User: The target is the sigma 54 modulation/S30EA-like ribosomal protein from Pseudomonadota.

Target sequence: MQIQVNTDDNIDGDDALITQLEAEIRDSLSRFAGQITRVEMHLSDKNAGKGGSDDQRCMIEVRPSGQQPVAVTHDGPTIPEATAGALQKMQSKLQSSFGRQTSGKGGHSIRDLDPL

Starting nanobody, numbered sequentially along the chain: QVQLVESGGGMVQPGGSLRLSCAASGFTDDDFHLSWVRRAPGKGPEWVSTIILISGSKNYADSVKGRFTISRDNAKNTLYLQMNSLKPEDTALYYCAAEDTEDGEEHWGQGTQVTVSS

Predicted starting complex, target first:
């Protein structure tokens, strides 16, 4: 499972932050690691043009082995809140995506129908 | 708000090419991933290709890899599917779909028919 963390120009992505986020991604998605080839996290500041508060945005893209890619986004007032929310959404999305393909009938997983 | 309109379908001989278009409105940020999904006669829906807008990632089903190319024109907010070396088994109704990555809400077009027949 390859992990990449990207920040936009409005976010100070120092080495300590990147290292911490990579560890959190690896820990949070560890139970799916056998089915994932790549994880990409993108952090941005979405408050441009909006009044009031700074909103940090985290997008996570996961490439399952041979399957349709999955992506989620989450906004929070801080980078830790945005990333934690996005990781929780991704865990739920992957659980539903991989579980839903079994359809309760067996043999109907997306892996069985489309070995992409 | 989100609207997807496909076009470019038609009849073509085996080995031919078509380019499908999906005019998208109601989303201009990077919160979406866009997909082509097809439904062949007598079969369920089959995922064809996806582009993730924020990363530009492009992914394809094995059945179309090397023959189909997904792309997007950000200025026109239009999704394309270039289909080359078409086969009779590519005959299907092709849908453009968008998923909001924030809340998981899905939006679908009406589909455009592609028929590959000699």

Advisor: Every structure and binding effect discussed here is a computed prediction, not a measurement.

User: What does I52V+I54V+S57F+N59H do to the binder?

Advisor: Predicted affinity falls sharply, so the starting design remains the template, the best so far and the base for further edits. In its CDR2 loop, I52 rests on target E61 and P69, I54 on M59, and N59 on P69, while S57 hydrogen-bonds to target E61 and R63. The variant has no reliable pose. Shorter hydrophobic side chains and the missing serine hydroxyl may both contribute.

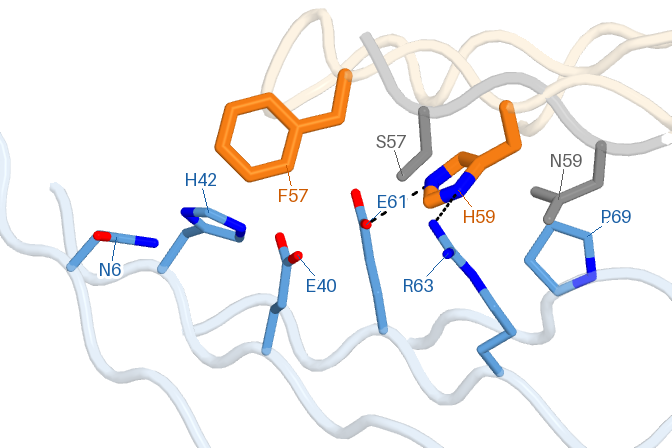
Binder edits N59H+S57F near target E61, R63 and P69, with old side chains gray, new ones orange and target residues blue. Here and below, any dashes link polar atoms that lie close in one sampled model; the text follows the consensus of the predictions, so the two can differ.

User: What about S35G+S57M+T101V+E102D?

Advisor: Again predicted affinity falls steeply, and the binder cannot be placed with confidence. The edits remove the hydroxyls through which S35 bonds to target Q68, S57 to target E61 and R63, and T101 to target T73, a plausible combined cost. They also shorten E102, which lies near target D75.

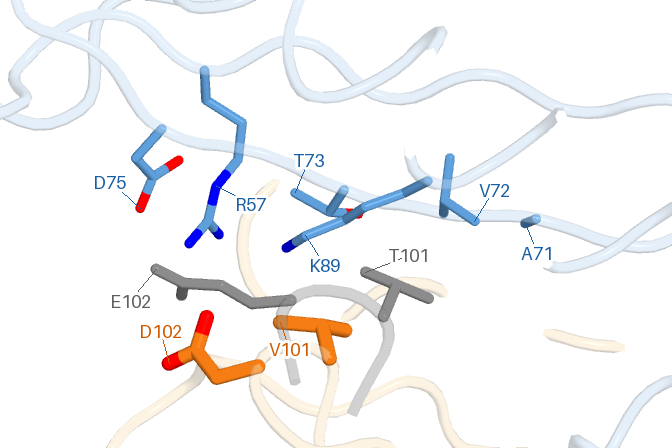
T101V+E102D beside target T73, D75 and K89.

User: And H33A+L34M+I54P+S55T?

Advisor: Predicted affinity rises greatly, and this becomes the template. In CDR2, T55 trades serine's hydrogen bond to target E61 for packing against target H42 and M59, probably using its extra methyl group. P54 keeps isoleucine's contact with target M59. In CDR1, A33 gives up histidine's glancing contacts, and position 34 has no steady partner either way. The pose shifts, and binder E102 gains a salt bridge to target R57 and packing on T73. No single edit can be credited.

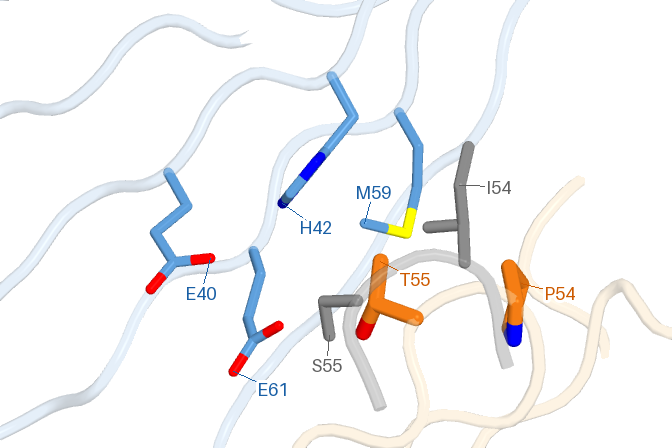
S55T+I54P beside target H42, M59 and E61.

User: How does T55N+S57M+N59D+T101G fare?

Advisor: It brings a large fall in predicted affinity, with no dependable pose. In the template, T55 lies against target H42 and M59, S57 bonds to target E61, and N59 touches target P69. T101 fits against target A71 and V72 and bonds to T73. Glycine lacks a side chain and is flexible, so it may hold that strand poorly, though any of the edits could contribute.

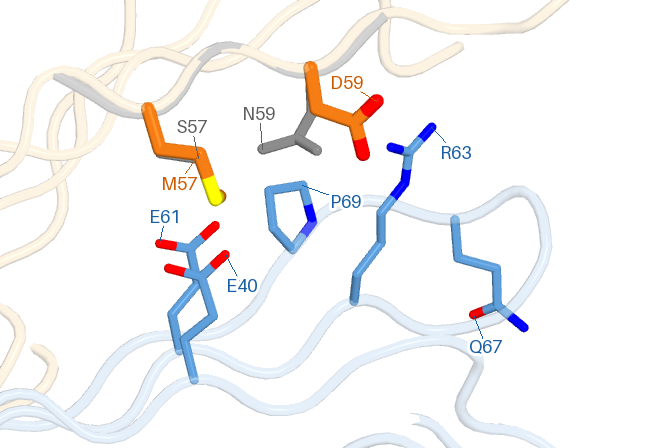
N59D+S57M near target E61, R63 and P69, with the variant overlaid on the template's pose.

User: What happens with D29N+N59D+D103T+G104L?

Advisor: Predicted affinity rises, and all four edits enter the template. In CDR3, L104 reaches target V72, where glycine made no lasting contact. D59 sits on target P69 as asparagine did, and positions 29 and 103 remain without steady partners. Binder T55 gains a hydrogen bond to target E61 and binder E106 a salt bridge to target K93, while E102 loses its bridge to target R57 and its packing on T73. The added hydrophobic and polar contacts plausibly outweigh the losses.

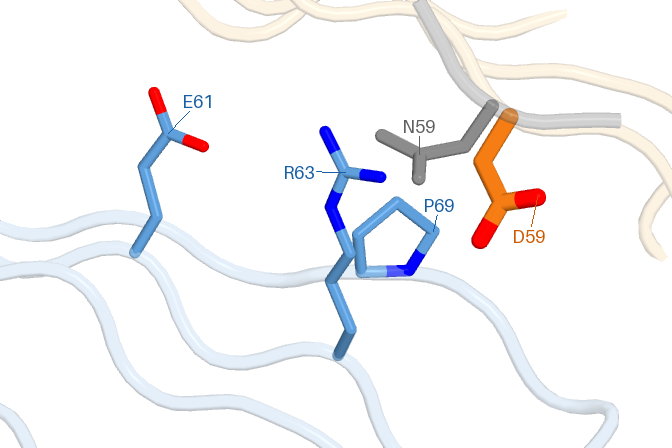
N59D beside target E61, R63 and P69.

User: The next step is S35D+S57A+K58R+T101S. What follows?

Advisor: Predicted affinity falls, so the template stands. A57 cannot make serine's hydrogen bond to target E61, and S101 keeps its bonds to target T73 but, lacking a methyl, loses A71. Binder I52 also comes off target M59. These losses seem the likelier causes, since D35 still bonds to target Q68 and position 58 only grazes target R63 either way.

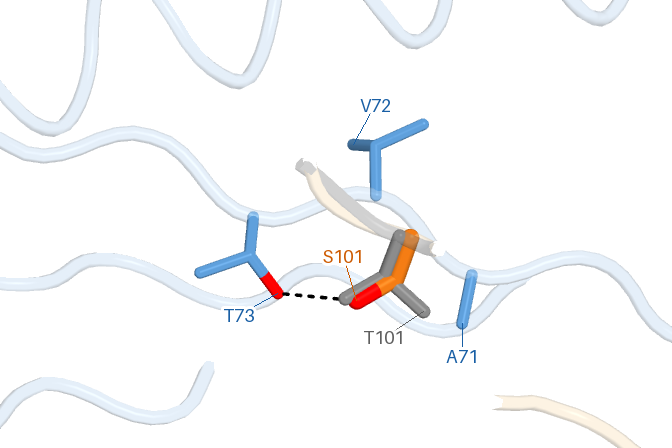
T101S beside target A71, V72 and T73.

User: What about I52L+D59N+L104G+E105K?

Advisor: This lowers predicted affinity. L52 keeps isoleucine's partners, N59 adds a hydrogen bond to target E61, S57 gains one to target R63, and position 105 stays unengaged. However, G104 gives up target V72, and the links from binder T55 to target E61 and binder E106 to target K93 disappear. Undoing those earlier gains may explain the decline.

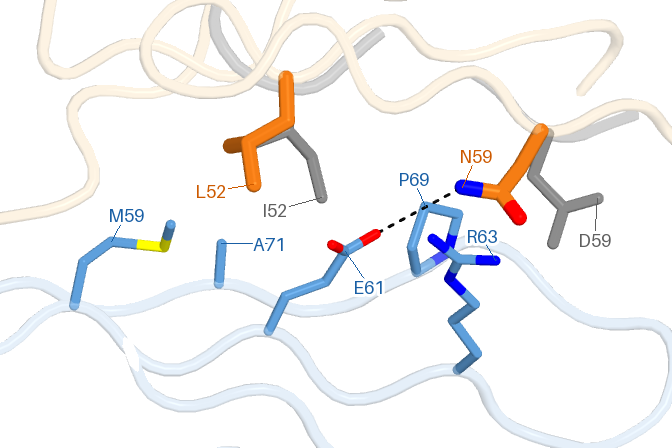
I52L+D59N near target M59, E61 and P69.

User: And I52F+P54V+D59N+D100N?

Advisor: Predicted affinity falls. F52 adds target P69 and V70 to isoleucine's partners, V54 stays on target M59, N59 bonds to target R63, and position 100 remains unengaged. Yet the pose moves and binder E106 loses target K93. The ring may fit less well than isoleucine despite touching more.

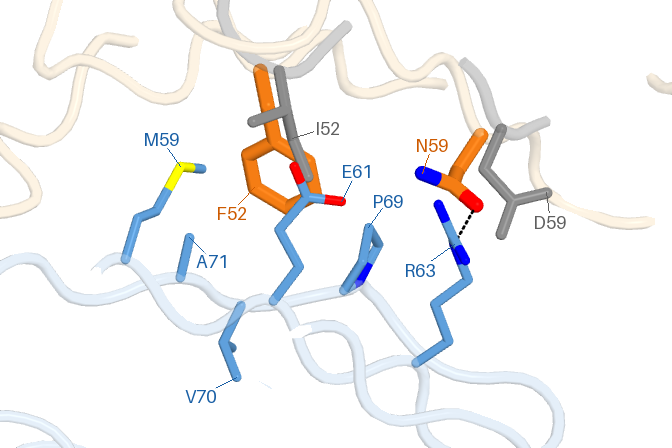
I52F+D59N near target R63, P69 and V70.

User: What does S35K+S57N+T101S+E102V give?

Advisor: Predicted affinity is about level, and the template is kept. K35 still bonds to target Q68, and N57 bonds to target E40 as well as E61. V102 removes an acid from beside target D75 and rests on T73. Against that, S101 loses target A71 and, as the pose shifts, binder I52 and T55 leave target M59 and E106 leaves target K93. Gains and losses appear to cancel.

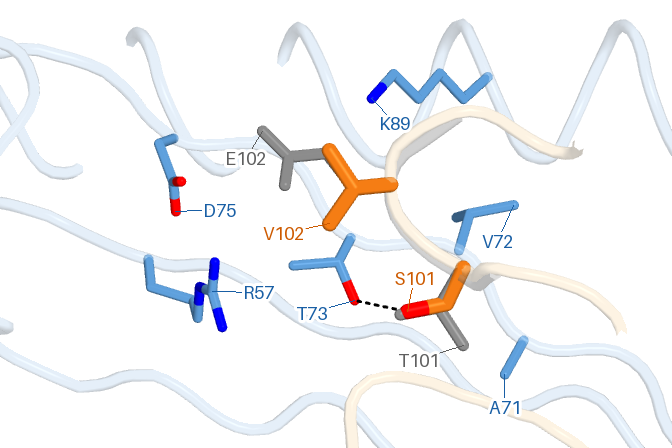
T101S+E102V beside target A71, T73 and D75.

User: How about S35G+T50I+T101S+E102L?

Advisor: Predicted affinity falls a long way. G35 loses the hydrogen bond to target Q68 and S101 the contact with target A71, while I50 stays on target P69 and L102 meets target T73. In the altered pose, binder D59 pairs with target R63, but P54 leaves target M59 and E106 leaves target K93. The previous step tolerates similar CDR3 edits, which casts suspicion on G35 or the bulkier I50.

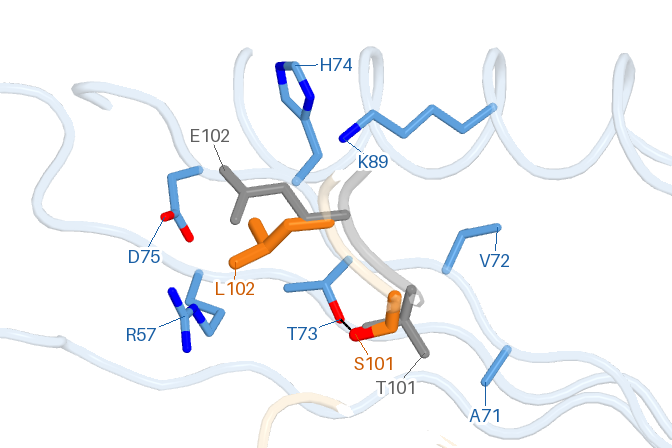
T101S+E102L beside target V72, T73 and K89.

User: What comes of D31K+E99D+T101N+L104W?

Advisor: There is a steep fall in predicted affinity. Reversing the charge at binder position 31 ends its salt bridge to target R57, and both the shortened D99 and E106 lose target K93. N101 keeps the backbone bond to target T73 but not the side-chain one, and binder E102 loses its bond to target K89. W104 spreads over target V72, K89, S92 and K93, apparently without making up for the lost charge pairs.

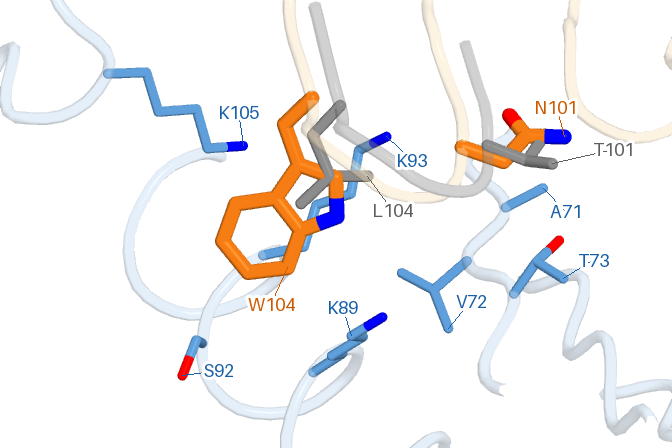
T101N+L104W near target V72, T73 and K93.

User: And S35L+E99L+T101L+E102Q?

Advisor: Predicted affinity falls. Leucine side chains cannot supply the polar links from binder positions 35, 99 and 101 to target Q68, K93 and T73, respectively, although L101 keeps its packing and backbone bond. The pose shifts and E106 also loses target K93. Q102 turns a likely repulsion from target D75 into a hydrogen bond, which seems too little to compensate.

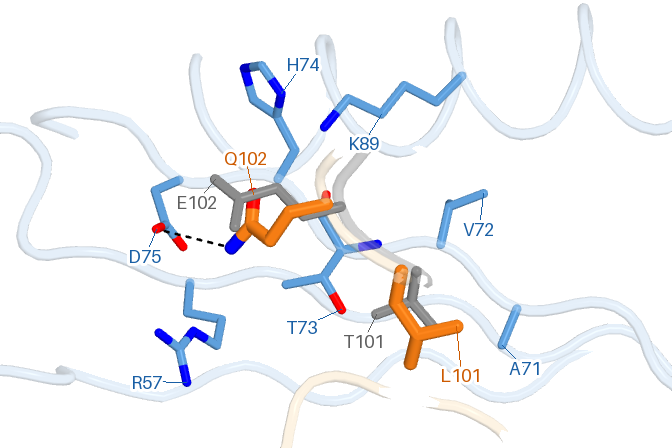
T101L+E102Q beside target V72, T73 and D75.

User: What is the effect of D31S+T50S+D59E+L104H?

Advisor: It lowers predicted affinity. S31 loses the salt bridge to target R57, though binder D30 takes it over, and the longer E59 pairs with target R63. S50 and H104 keep target P69 and V72, respectively. Binder T55 slips off target M59 and E106 off target K93. These mixed changes give no clear cause.

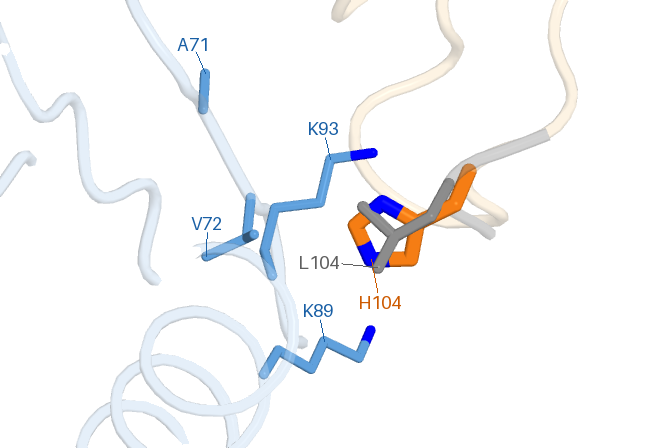
L104H near target V72, K89 and K93.

User: What about I52N+D59I+E102K+E106A?

Advisor: Predicted affinity falls here. N52 bonds to target E61 but loses A71, I59 lies against target R63 and P69, and A106 cannot pair with target K93. K102 forms a salt bridge with target D75 but approaches the target's positive K46 and R57. With the pose displaced, P54 loses target M59 and T55 its bond to target E61, so a looser CDR2 may contribute.

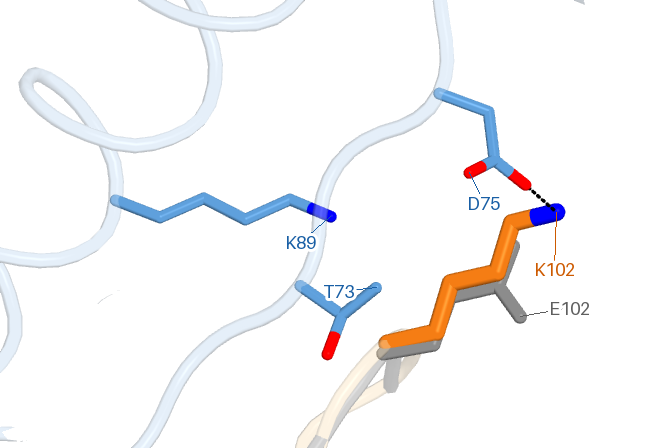
E102K beside target T73, D75 and K89.

User: How does F32Y+K58I+E102D+L104G do?

Advisor: Predicted affinity hardly moves, and the template stays. Binder positions 32 and 58 still make little or no contact. D102 escapes the like charge of target D75 and forms a salt bridge with K89. That, with new contacts to S109 and L116 in the target's tail, may offset G104 losing target V72.

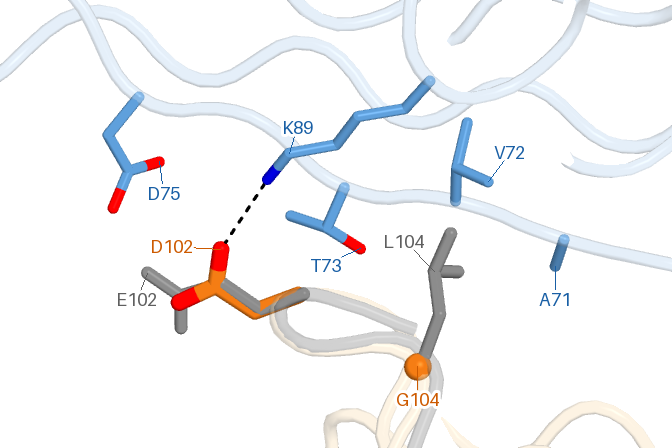
E102D+L104G near target V72, D75 and K89.

User: And I52F+K58I+D59N+D100N?

Advisor: Predicted affinity falls sharply. F52 again extends to target P69 and V70, I58 loses a faint touch on target R63, N59 stays on target P69, and N100 has no steady partner. The contacts do not account for so large a drop.

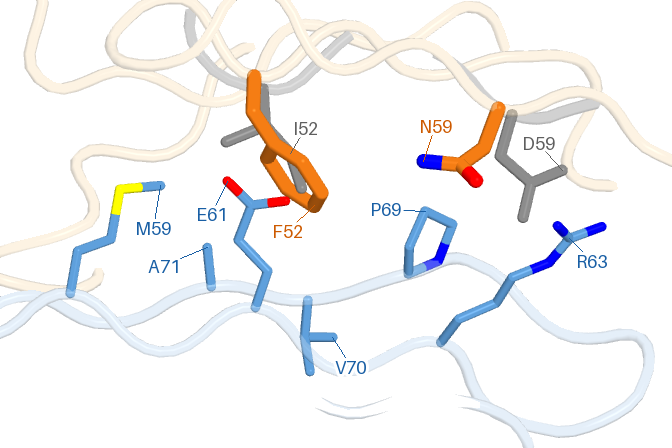
I52F+D59N near target M59, P69 and V70.

User: What if the step is I52F+P54I+K58I+D59N?

Advisor: Predicted affinity falls relative to the template, though less severely. F52, I58 and N59 behave as in the previous step, I54 takes proline's place on target M59, and the pose shifts. Either adding I54 or retaining D100 could soften the fall; the comparison cannot separate them.

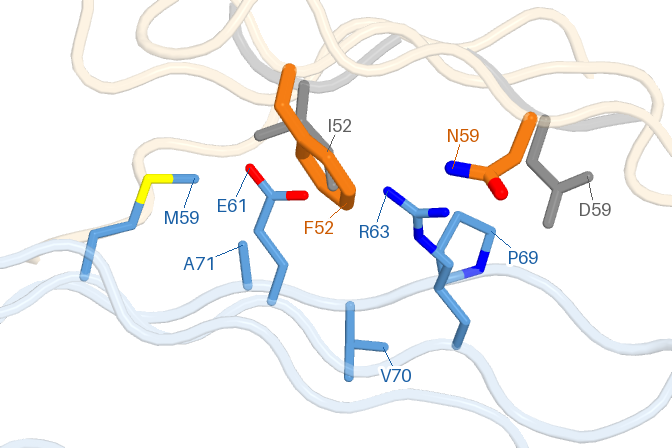
I52F+D59N near target E61, P69 and A71.

User: What does N29D+I52F+T55S+D59N do?

Advisor: The result is a fall in predicted affinity. S55 keeps the bond to target E61 but loses H42 and M59, consistent with threonine's methyl providing that packing. Binder P54 also leaves target M59, and E106 leaves target K93. F52 again spreads wider, N59 bonds to target R63, and position 29 stays unengaged. Because I52F always comes with D59N, neither can be blamed alone.

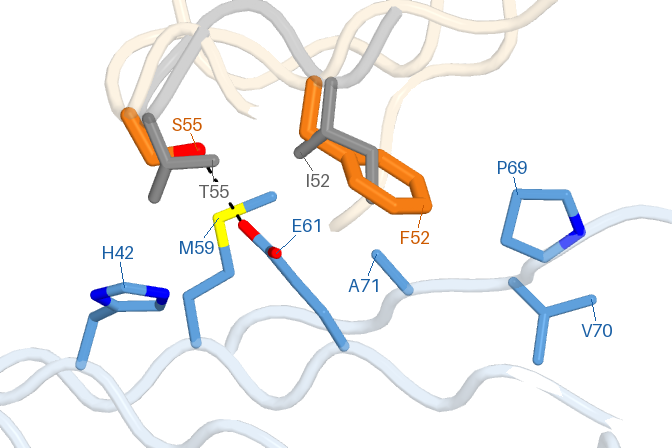
I52F+T55S near target H42, M59 and E61.

User: And T50W+I52K+E102L+L104W?

Advisor: Predicted affinity falls heavily, and no trustworthy pose emerges. Tryptophans replace T50, which touches target P69, and L104, which touches target V72. Lysine puts a charge where I52 covers target M59, E61 and A71, while L102 removes the acid near target D75. Crowding and a buried charge are possible causes.

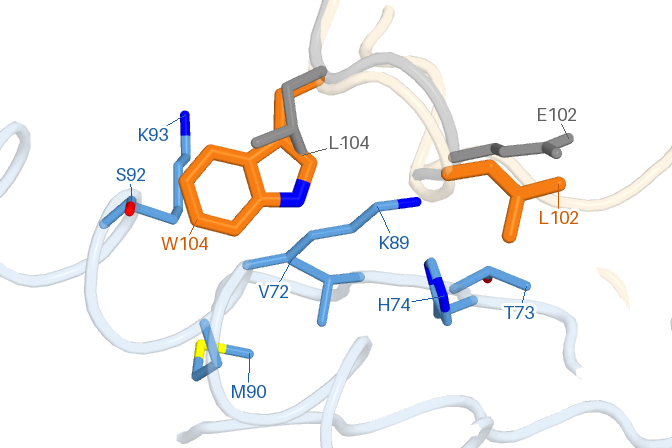
L104W+E102L near target V72, T73 and K89, with the variant overlaid on the template's pose.

User: Which design comes out best, and what does this target want from a binder?

Advisor: The best carries H33A+L34M+I54P+S55T and D29N+N59D+D103T+G104L, with a confidently modelled interface and predicted affinity far above the start.

Its sequence: QVQLVESGGGMVQPGGSLRLSCAASGFTNDDFAMSWVRRAPGKGPEWVSTIILPTGSKDYADSVKGRFTISRDNAKNTLYLQMNSLKPEDTALYYCAAEDTETLEEHWGQGTQVTVSS

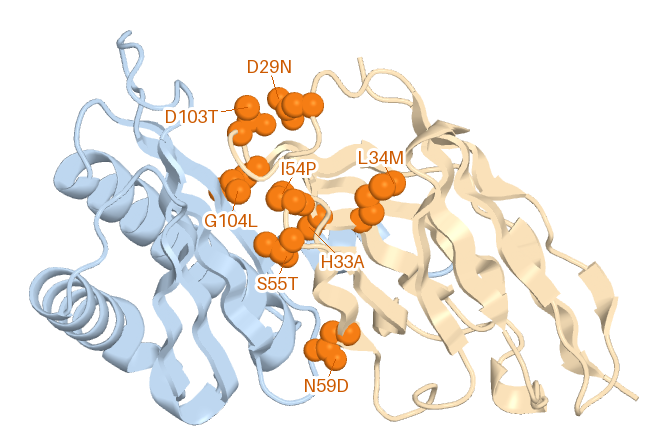
The whole final complex, with the target pale blue, the binder pale orange and side chains that differ from the start as orange spheres.

The predictions favor compact CDR2 side chains against the target's strands: I52 on target M59, E61 and A71, P54 on target M59, and T55 on target H42 and M59, with binder T55 and S57 hydrogen-bonding to target E61. Binder W47, T50 and D59 gather around P69 in a target loop, while a polar residue at binder position 35 bonds to target Q68.

In CDR3 they favor T101, which combines packing on target A71 and V72 with backbone and side-chain bonds to T73. L104 covers target V72, although its loss can apparently be offset, and position 102 tolerates valine or aspartate in some combinations. The binder's acids meet the target's bases, D31 pairing with target R57, and E99 and E106 with target K93.

They disfavor combinations that put large aromatics at binder positions 50 or 52, strip hydrogen-bonding groups from 35, 57 or 101, or replace the acids at 31 and 99. Since every step bundles several edits, these preferences are inferences from groups of changes.